Designing an antibody Fv against an archaeal eL8/eL30/eS12/Gadd45 domain protein

The target is a ribosomal protein eL8/eL30/eS12/Gadd45 domain-containing protein from unclassified Candidatus Altiarchaeales, possibly just one domain of it: MKKLTKNLDIMLKTGEALMGSNSVMKRLLTGKAKLVLFTENCPDDIKERVVYYSRLAKTPCHEIKASSLELGSMCKTQYPVSVMAIINQGDSEITELFK

The starting antibody: VH: QVQLQQSGPGLVKPSGTLSLTCAVSGASIDEYHDESWVRQSPGRGLEWIGGIFGLEKTYYSPSLKSRVTMSVDQPKNQFSLHLTSVTAADTAVYYCARLEVGSFYWGQGTLVTVSS VL: DIQLTQSPSSLSVSVGDRVTITCRASQAIDGFLAWYQQKPGKAPKLLLYAVDSLQSGVPSRFSGSGSGTDFTLTISSLQPEDFATYYCQHFFPKQFFGGGTKVEIK

The site comprises target helix residues N22, M25, K26, L28, L29, T30, E48, R49, Y52, Y53, R55, L56 and A57, plus loop residue K58. Numbering is sequential along each chain, and antibody residues are marked heavy-chain or light-chain. All structures and outcomes are computed, not measured. Each trial modifies the reference, the best design so far, beginning with the starting antibody.

Problem 1. The light-chain replacements are Y to F at framework position 49 and D to S at position 52 (CDR-L2). Y49 grazes target L29, and D52 forms a salt bridge with K26. Would discarding this variant mean missing a better binder?

Solution. No, predicted binding declines. F49 packs against L29, but S52 makes no steady contact. Losing the charge pair probably outweighs the added packing.

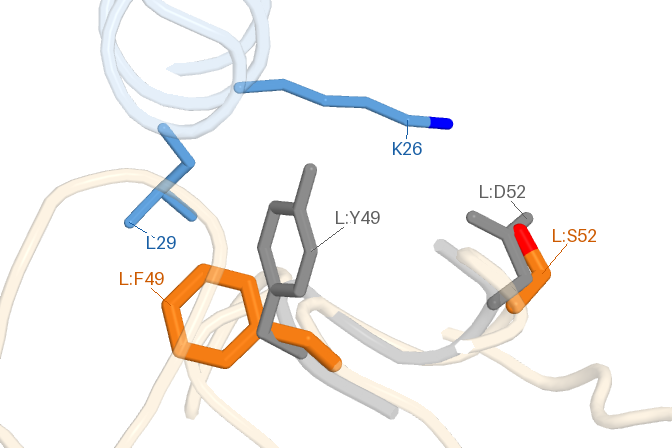
Light-chain Y to F at 49 and D to S at 52 with target K26 and L29, showing old side chains gray, new ones orange and target residues blue. The close-ups each come from a single predicted structure, whose polar contacts are dashed; the description keeps to bonds found in a majority of the models.

Problem 2. The heavy-chain replacements are Y to W at position 32 and D to I at position 34, both in CDR-H1. Y32 rests against target R55 and K58, and D34 hydrogen-bonds to Y52. Does this hurt binding?

Solution. Yes, predicted binding suffers greatly. No reliable arrangement of the complex emerges, so contacts cannot explain why. Isoleucine does lack the aspartate's hydrogen-bonding group.

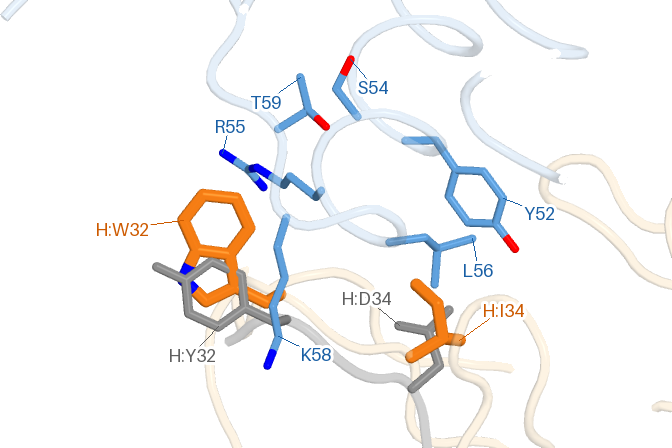
Heavy-chain Y to W at 32 and D to I at 34, with target Y52, R55 and K58.

Problem 3. The replacements are heavy-chain E to D at position 31 and light-chain F to N at position 91 (CDR-L3). E31 brushes target R55, while F91 lies against Y52 and Y53 and makes a backbone hydrogen bond to Y53. How does this modification rate?

Solution. Neutral, by prediction. N91 only grazes Y53, and heavy-chain E56 loses its salt bridge to R55. A backbone hydrogen bond from D31 to R55 and new packing on L56 and N22 may compensate.

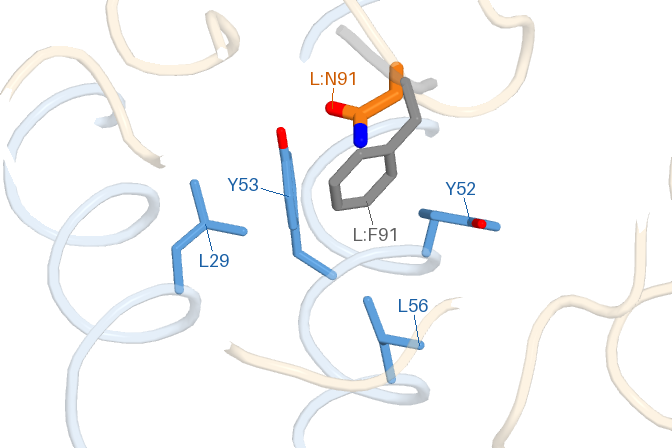
Light-chain F to N at 91, with target Y52 and Y53.

Problem 4. The replacements are heavy-chain G to F at position 54 (CDR-H2) and light-chain D to G at position 52. G54 scarcely reaches target R55, and D52 pairs with K26. Is the variant affinity-enhancing, affinity-reducing or neutral?

Solution. Affinity-reducing, as modelled. F54 meets Y52, R55 and L56, but G52 has no lasting contact. The K26 salt bridge is again a plausible culprit.

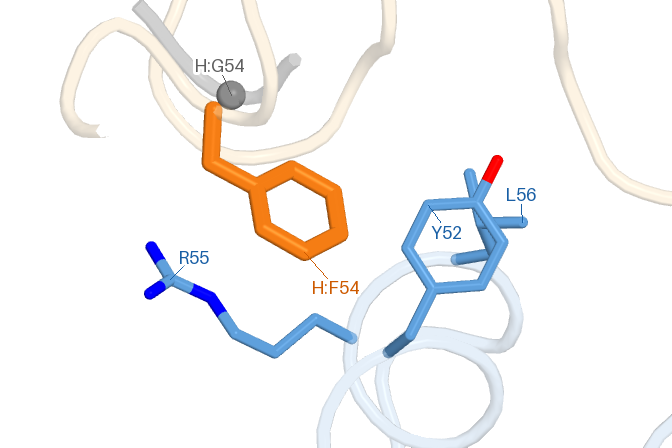
Heavy-chain G to F at 54, with target Y52, R55 and L56.

Problem 5. The replacements are heavy-chain Y to K at position 32 and light-chain S to A at position 53. Y32 lies against target R55 and K58, and S53 skims T30. What happens to complex formation?

Solution. It is predicted to be strongly disfavoured, with no dependable placement of the antibody. Repulsion between lysine and the positive R55 and K58 is one possibility.

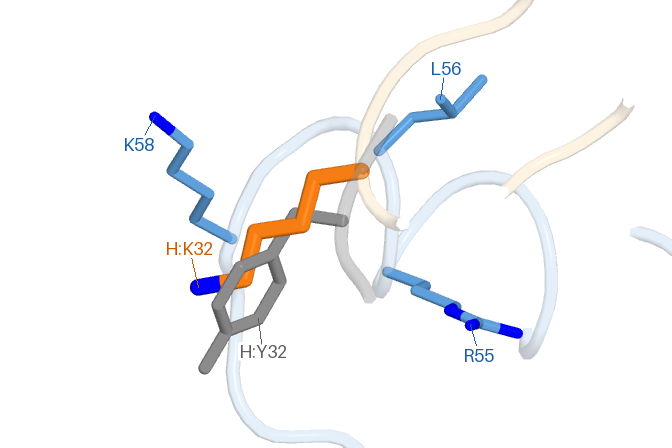
Heavy-chain Y to K at 32, with target R55 and K58.

Problem 6. The heavy-chain replacements are D to E at position 34 and F to W at position 53 (CDR-H2). D34 hydrogen-bonds to target Y52, and F53 packs against it. Would dropping this variant forfeit a better binder?

Solution. No, computed binding declines. The complex is too uncertain to read, though two larger side chains might crowd Y52.

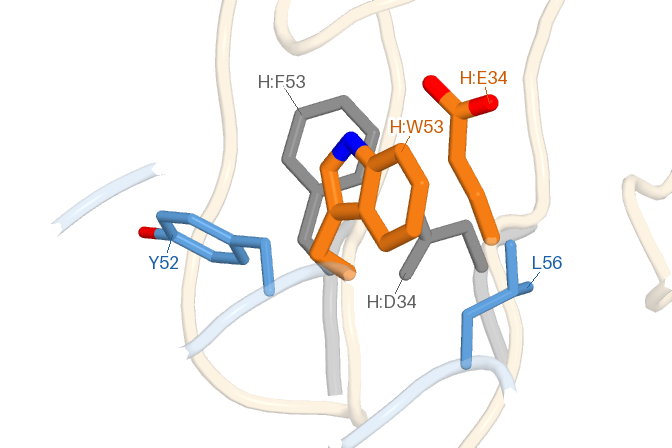
Heavy-chain D to E at 34 and F to W at 53, with target Y52 and L56.

Problem 7. The replacements are heavy-chain E to R at position 56 (CDR-H2) and light-chain F to L at position 91. E56 forms a salt bridge with target R55, and F91 contacts Y52 and Y53. Does binding suffer?

Solution. Yes, severely in the prediction, which yields no trustworthy complex. Reversing the charge opposite R55 may create repulsion, but the replacements are not tested separately.

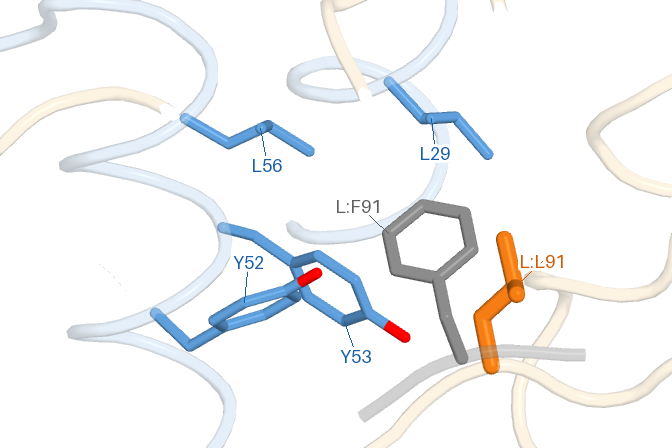
Light-chain F to L at 91, with target Y52 and Y53.

Problem 8. The replacements are heavy-chain G to R at position 54 and light-chain F to E at position 32 (CDR-L1). G54 grazes target R55, while F32 covers M25, L29 and Y53. Rate this modification.

Solution. Most likely neutral for predicted binding. E32 gains a salt bridge to R49 and a hydrogen bond to Y53 but abandons M25 and L29. R54 packs on Y52 and R55, bringing like charges close. Gains and losses seem to cancel.

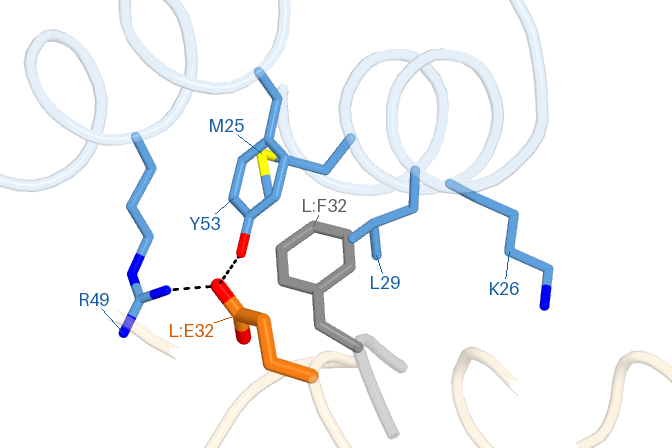
Light-chain F to E at 32, with target M25, L29, R49 and Y53.

Problem 9. The light-chain replacements are G to L at position 31 (CDR-L1) and P to K at position 93 (CDR-L3). G31 hardly reaches target L29, and P93 rests on Y52. Classify the effect on affinity.

Solution. Predicted to be affinity-enhancing, so both replacements enter the reference. L31 packs against K26. K93 still rests on Y52 and adds a backbone hydrogen bond to it and a salt bridge to E48. Target R55 trades its salt bridge with heavy-chain E56 for one with heavy-chain D34, and gains a backbone hydrogen bond with heavy-chain Y32. Added packing and polar bonds probably share the credit.

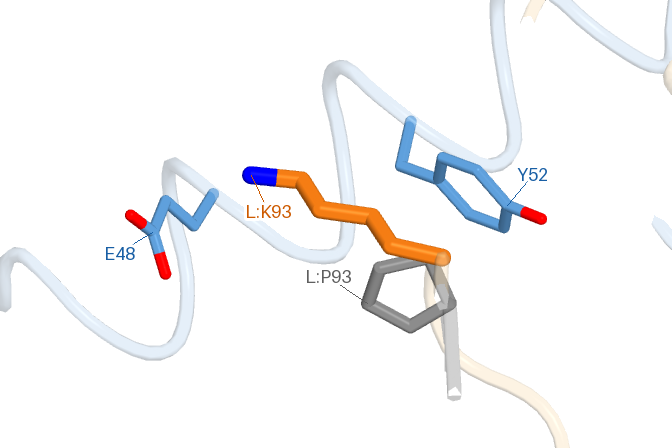
Light-chain P to K at 93, with target E48 and Y52.

Problem 10. The replacements are heavy-chain Y to V at position 32 and light-chain F to M at position 92 (CDR-L3). Y32 has a backbone hydrogen bond to target R55 and touches K58, while F92 spans E48, R49, Y52 and Y53. How does complex formation respond?

Solution. It is predicted to be disfavoured. V32 keeps K58 but loses the hydrogen bond. M92 retains the same neighbours, though a flexible chain may fit the tyrosines less well than a ring.

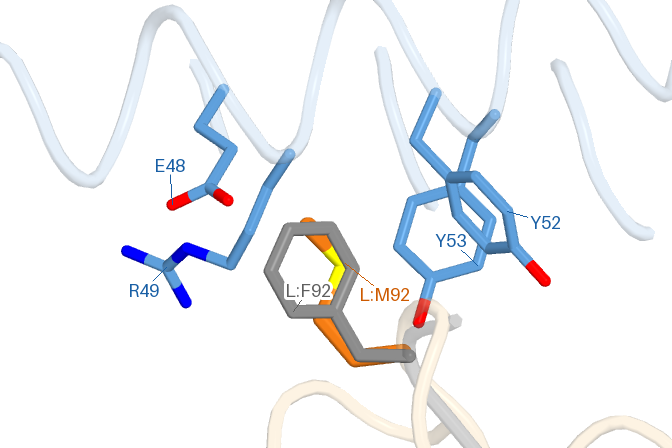
Light-chain F to M at 92, with target E48, R49, Y52 and Y53.

Problem 11. The replacements are heavy-chain D to Y at position 34 and light-chain K to R at position 93. D34 bonds to target Y52 and R55, and K93 to E48 and Y52. Would setting this variant aside lose a better binder?

Solution. No, modelled binding weakens. Y34 merely brushes Y52 and L56. R93 keeps the E48 salt bridge but loses the backbone hydrogen bond to Y52, as heavy-chain Y32 does with R55. The thinner polar network probably costs the design.

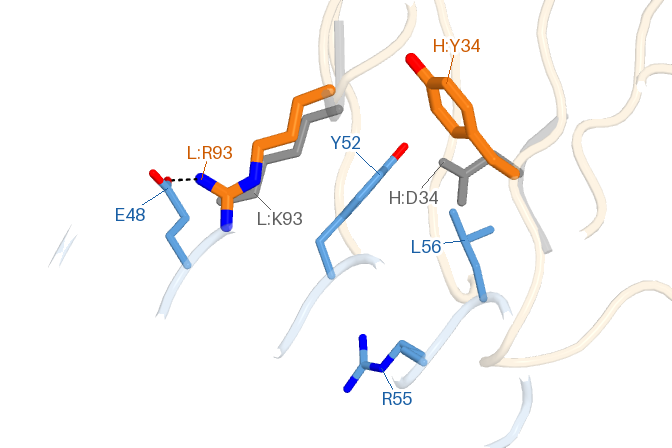
Heavy-chain D to Y at 34 and light-chain K to R at 93, with target E48, Y52 and R55.

Problem 12. The heavy-chain replacements are F to L at position 53 and V to S at position 101 (CDR-H3). F53 now only skims target R55, and V101 sits against L29, L56 and A57. Is binding harmed?

Solution. No, predicted binding improves, and the reference takes both replacements. L53 packs on Y52. S101 leaves L29 but keeps L56 and A57 and hydrogen-bonds to the L28 backbone. These gains apparently outweigh a lost salt bridge between light-chain D30 and R49.

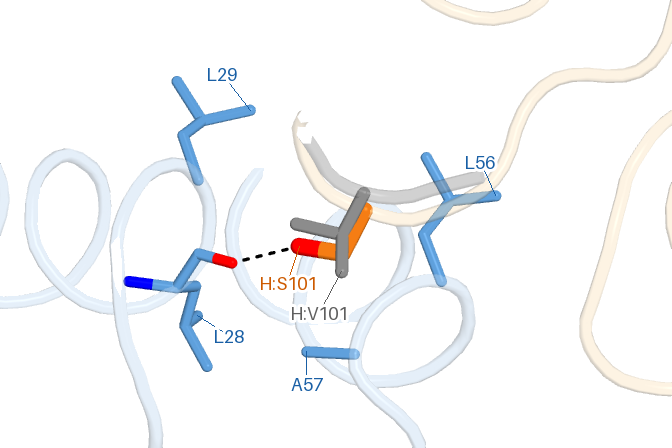
Heavy-chain V to S at 101, with target L28, L29, L56 and A57.

Problem 13. The light-chain replacements are L to E at position 31 and F to I at position 92. L31 contacts target N22 and K26, and F92 contacts E48, R49, Y52 and Y53. What rating does this earn?

Solution. Very harmful to predicted binding. No credible complex appears, leaving the cause open, although both replacements reduce nonpolar surface.

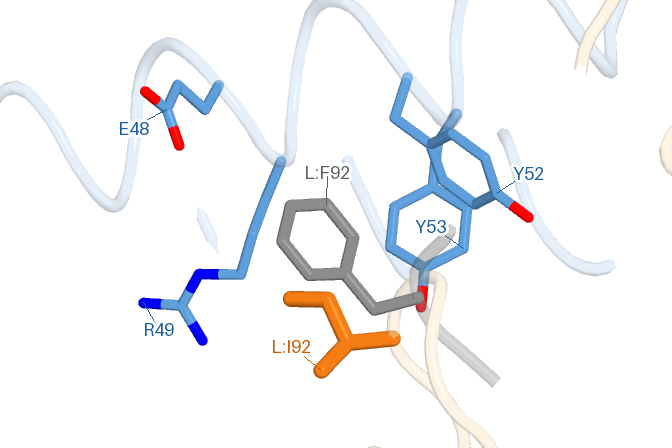
Light-chain F to I at 92, with target E48, R49, Y52 and Y53.

Problem 14. The light-chain replacements are A to Y at position 50 (CDR-L2) and K to R at position 93. A50 nestles against target K26 and L29, and K93 bonds to E48 and Y52. Does affinity rise, fall or hold?

Solution. Computed affinity falls sharply. Y50 keeps the same neighbours, R93 again lacks the backbone hydrogen bond to Y52, and light-chain L31 leaves N22. These modest changes hardly explain the drop, though tyrosine may be too bulky here.

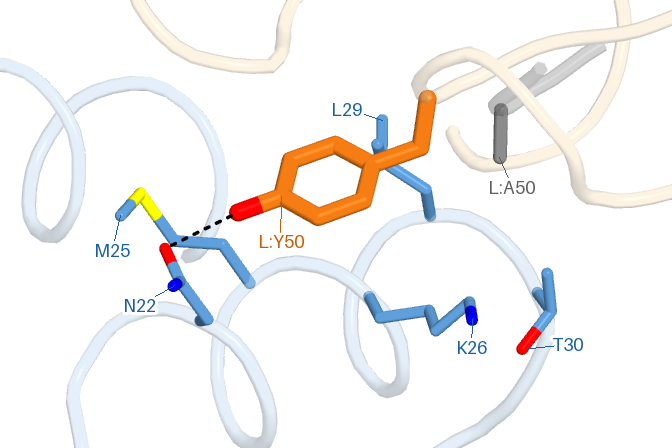
Light-chain A to Y at 50, with target N22, K26 and L29.

Problem 15. The heavy-chain replacements are D to K at position 30 and Y to V at position 32. D30 grazes target K58, while Y32 rests on it and makes a backbone hydrogen bond to R55. Predict the effect on complex formation.

Solution. It is expected to be disfavoured. K30 finds no steady partner, and V32 touches R55 without the hydrogen bond. Heavy-chain E31 gains a salt bridge to K58, but heavy-chain D34 loses its own to R55. A looser hold on R55 may be responsible.

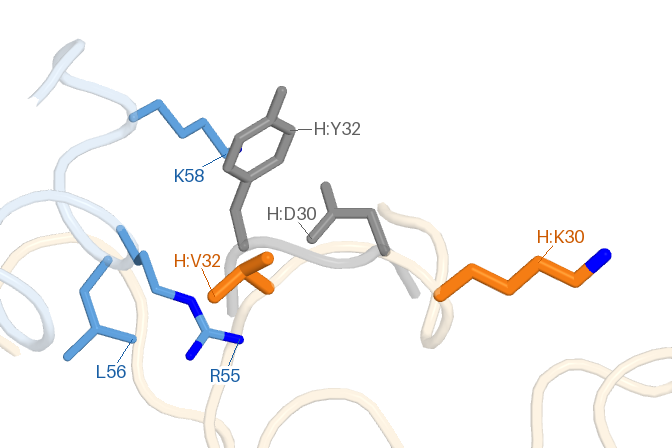
Heavy-chain D to K at 30 and Y to V at 32, with target R55 and K58.

Problem 16. The replacements are heavy-chain S to P at position 101 and light-chain F to L at position 91. S101 bonds to the target L28 backbone and touches L56 and A57, while F91 contacts L29, Y52 and Y53. Would omitting this variant sacrifice a better binder?

Solution. No, predicted binding is about the same, and the reference stands. P101 keeps its packing but loses the hydrogen bond, and L91 retains only Y52. Light-chain D30 may compensate by bonding to R49 and Y53. Leucine can evidently be tolerated at 91, casting suspicion on the charge reversal in trial 7, albeit in a different reference.

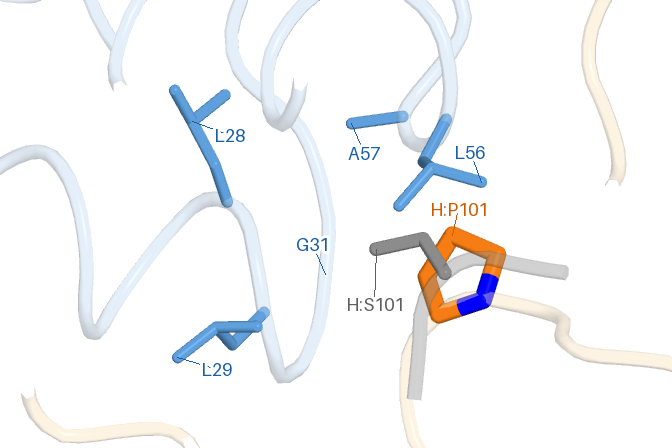
Heavy-chain S to P at 101, with target L28, L56 and A57.

The best design comes from trial 12 and carries light-chain L31 and K93 with heavy-chain L53 and S101. It is predicted to bind far better than the start, with moderate confidence in its interface: VH: QVQLQQSGPGLVKPSGTLSLTCAVSGASIDEYHDESWVRQSPGRGLEWIGGILGLEKTYYSPSLKSRVTMSVDQPKNQFSLHLTSVTAADTAVYYCARLESGSFYWGQGTLVTVSS VL: DIQLTQSPSSLSVSVGDRVTITCRASQAIDLFLAWYQQKPGKAPKLLLYAVDSLQSGVPSRFSGSGSGTDFTLTISSLQPEDFATYYCQHFFKKQFFGGGTKVEIK

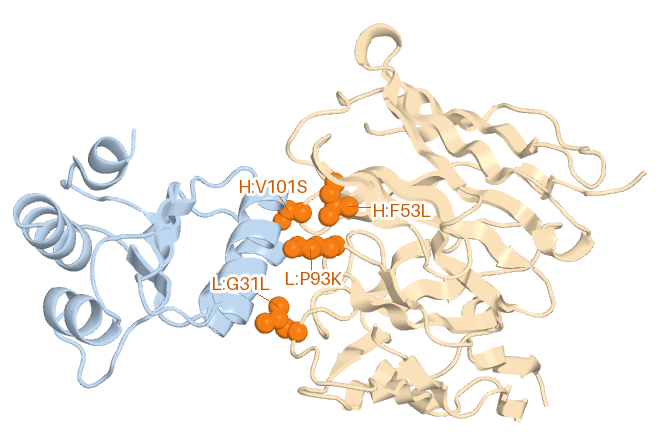
The final complex, with the target pale blue, the antibody pale orange and side chains that differ from the start as orange spheres.

Because replacements come in pairs, the preferences of single positions remain inferences. The predictions favor nonpolar packing around target Y52 and Y53, especially from an aromatic at light-chain 92, helped by leucine at heavy-chain 53. The phenylalanines at light-chain 32 and 91 contribute but appear replaceable when other contacts compensate.

Around this core, the predictions favor complementary charges: light-chain D52 for target K26, light-chain K93 for E48, and heavy-chain D34 for R55 and a hydrogen bond to Y52. They also favor tyrosine at heavy-chain 32, leucine at light-chain 31, a small residue at light-chain 50 and serine at heavy-chain 101, where proline seems tolerable. They discourage removing either aspartate, lengthening it at heavy-chain 34, using arginine at light-chain 93, or placing positive charge at heavy-chain 32 or 56 near R55.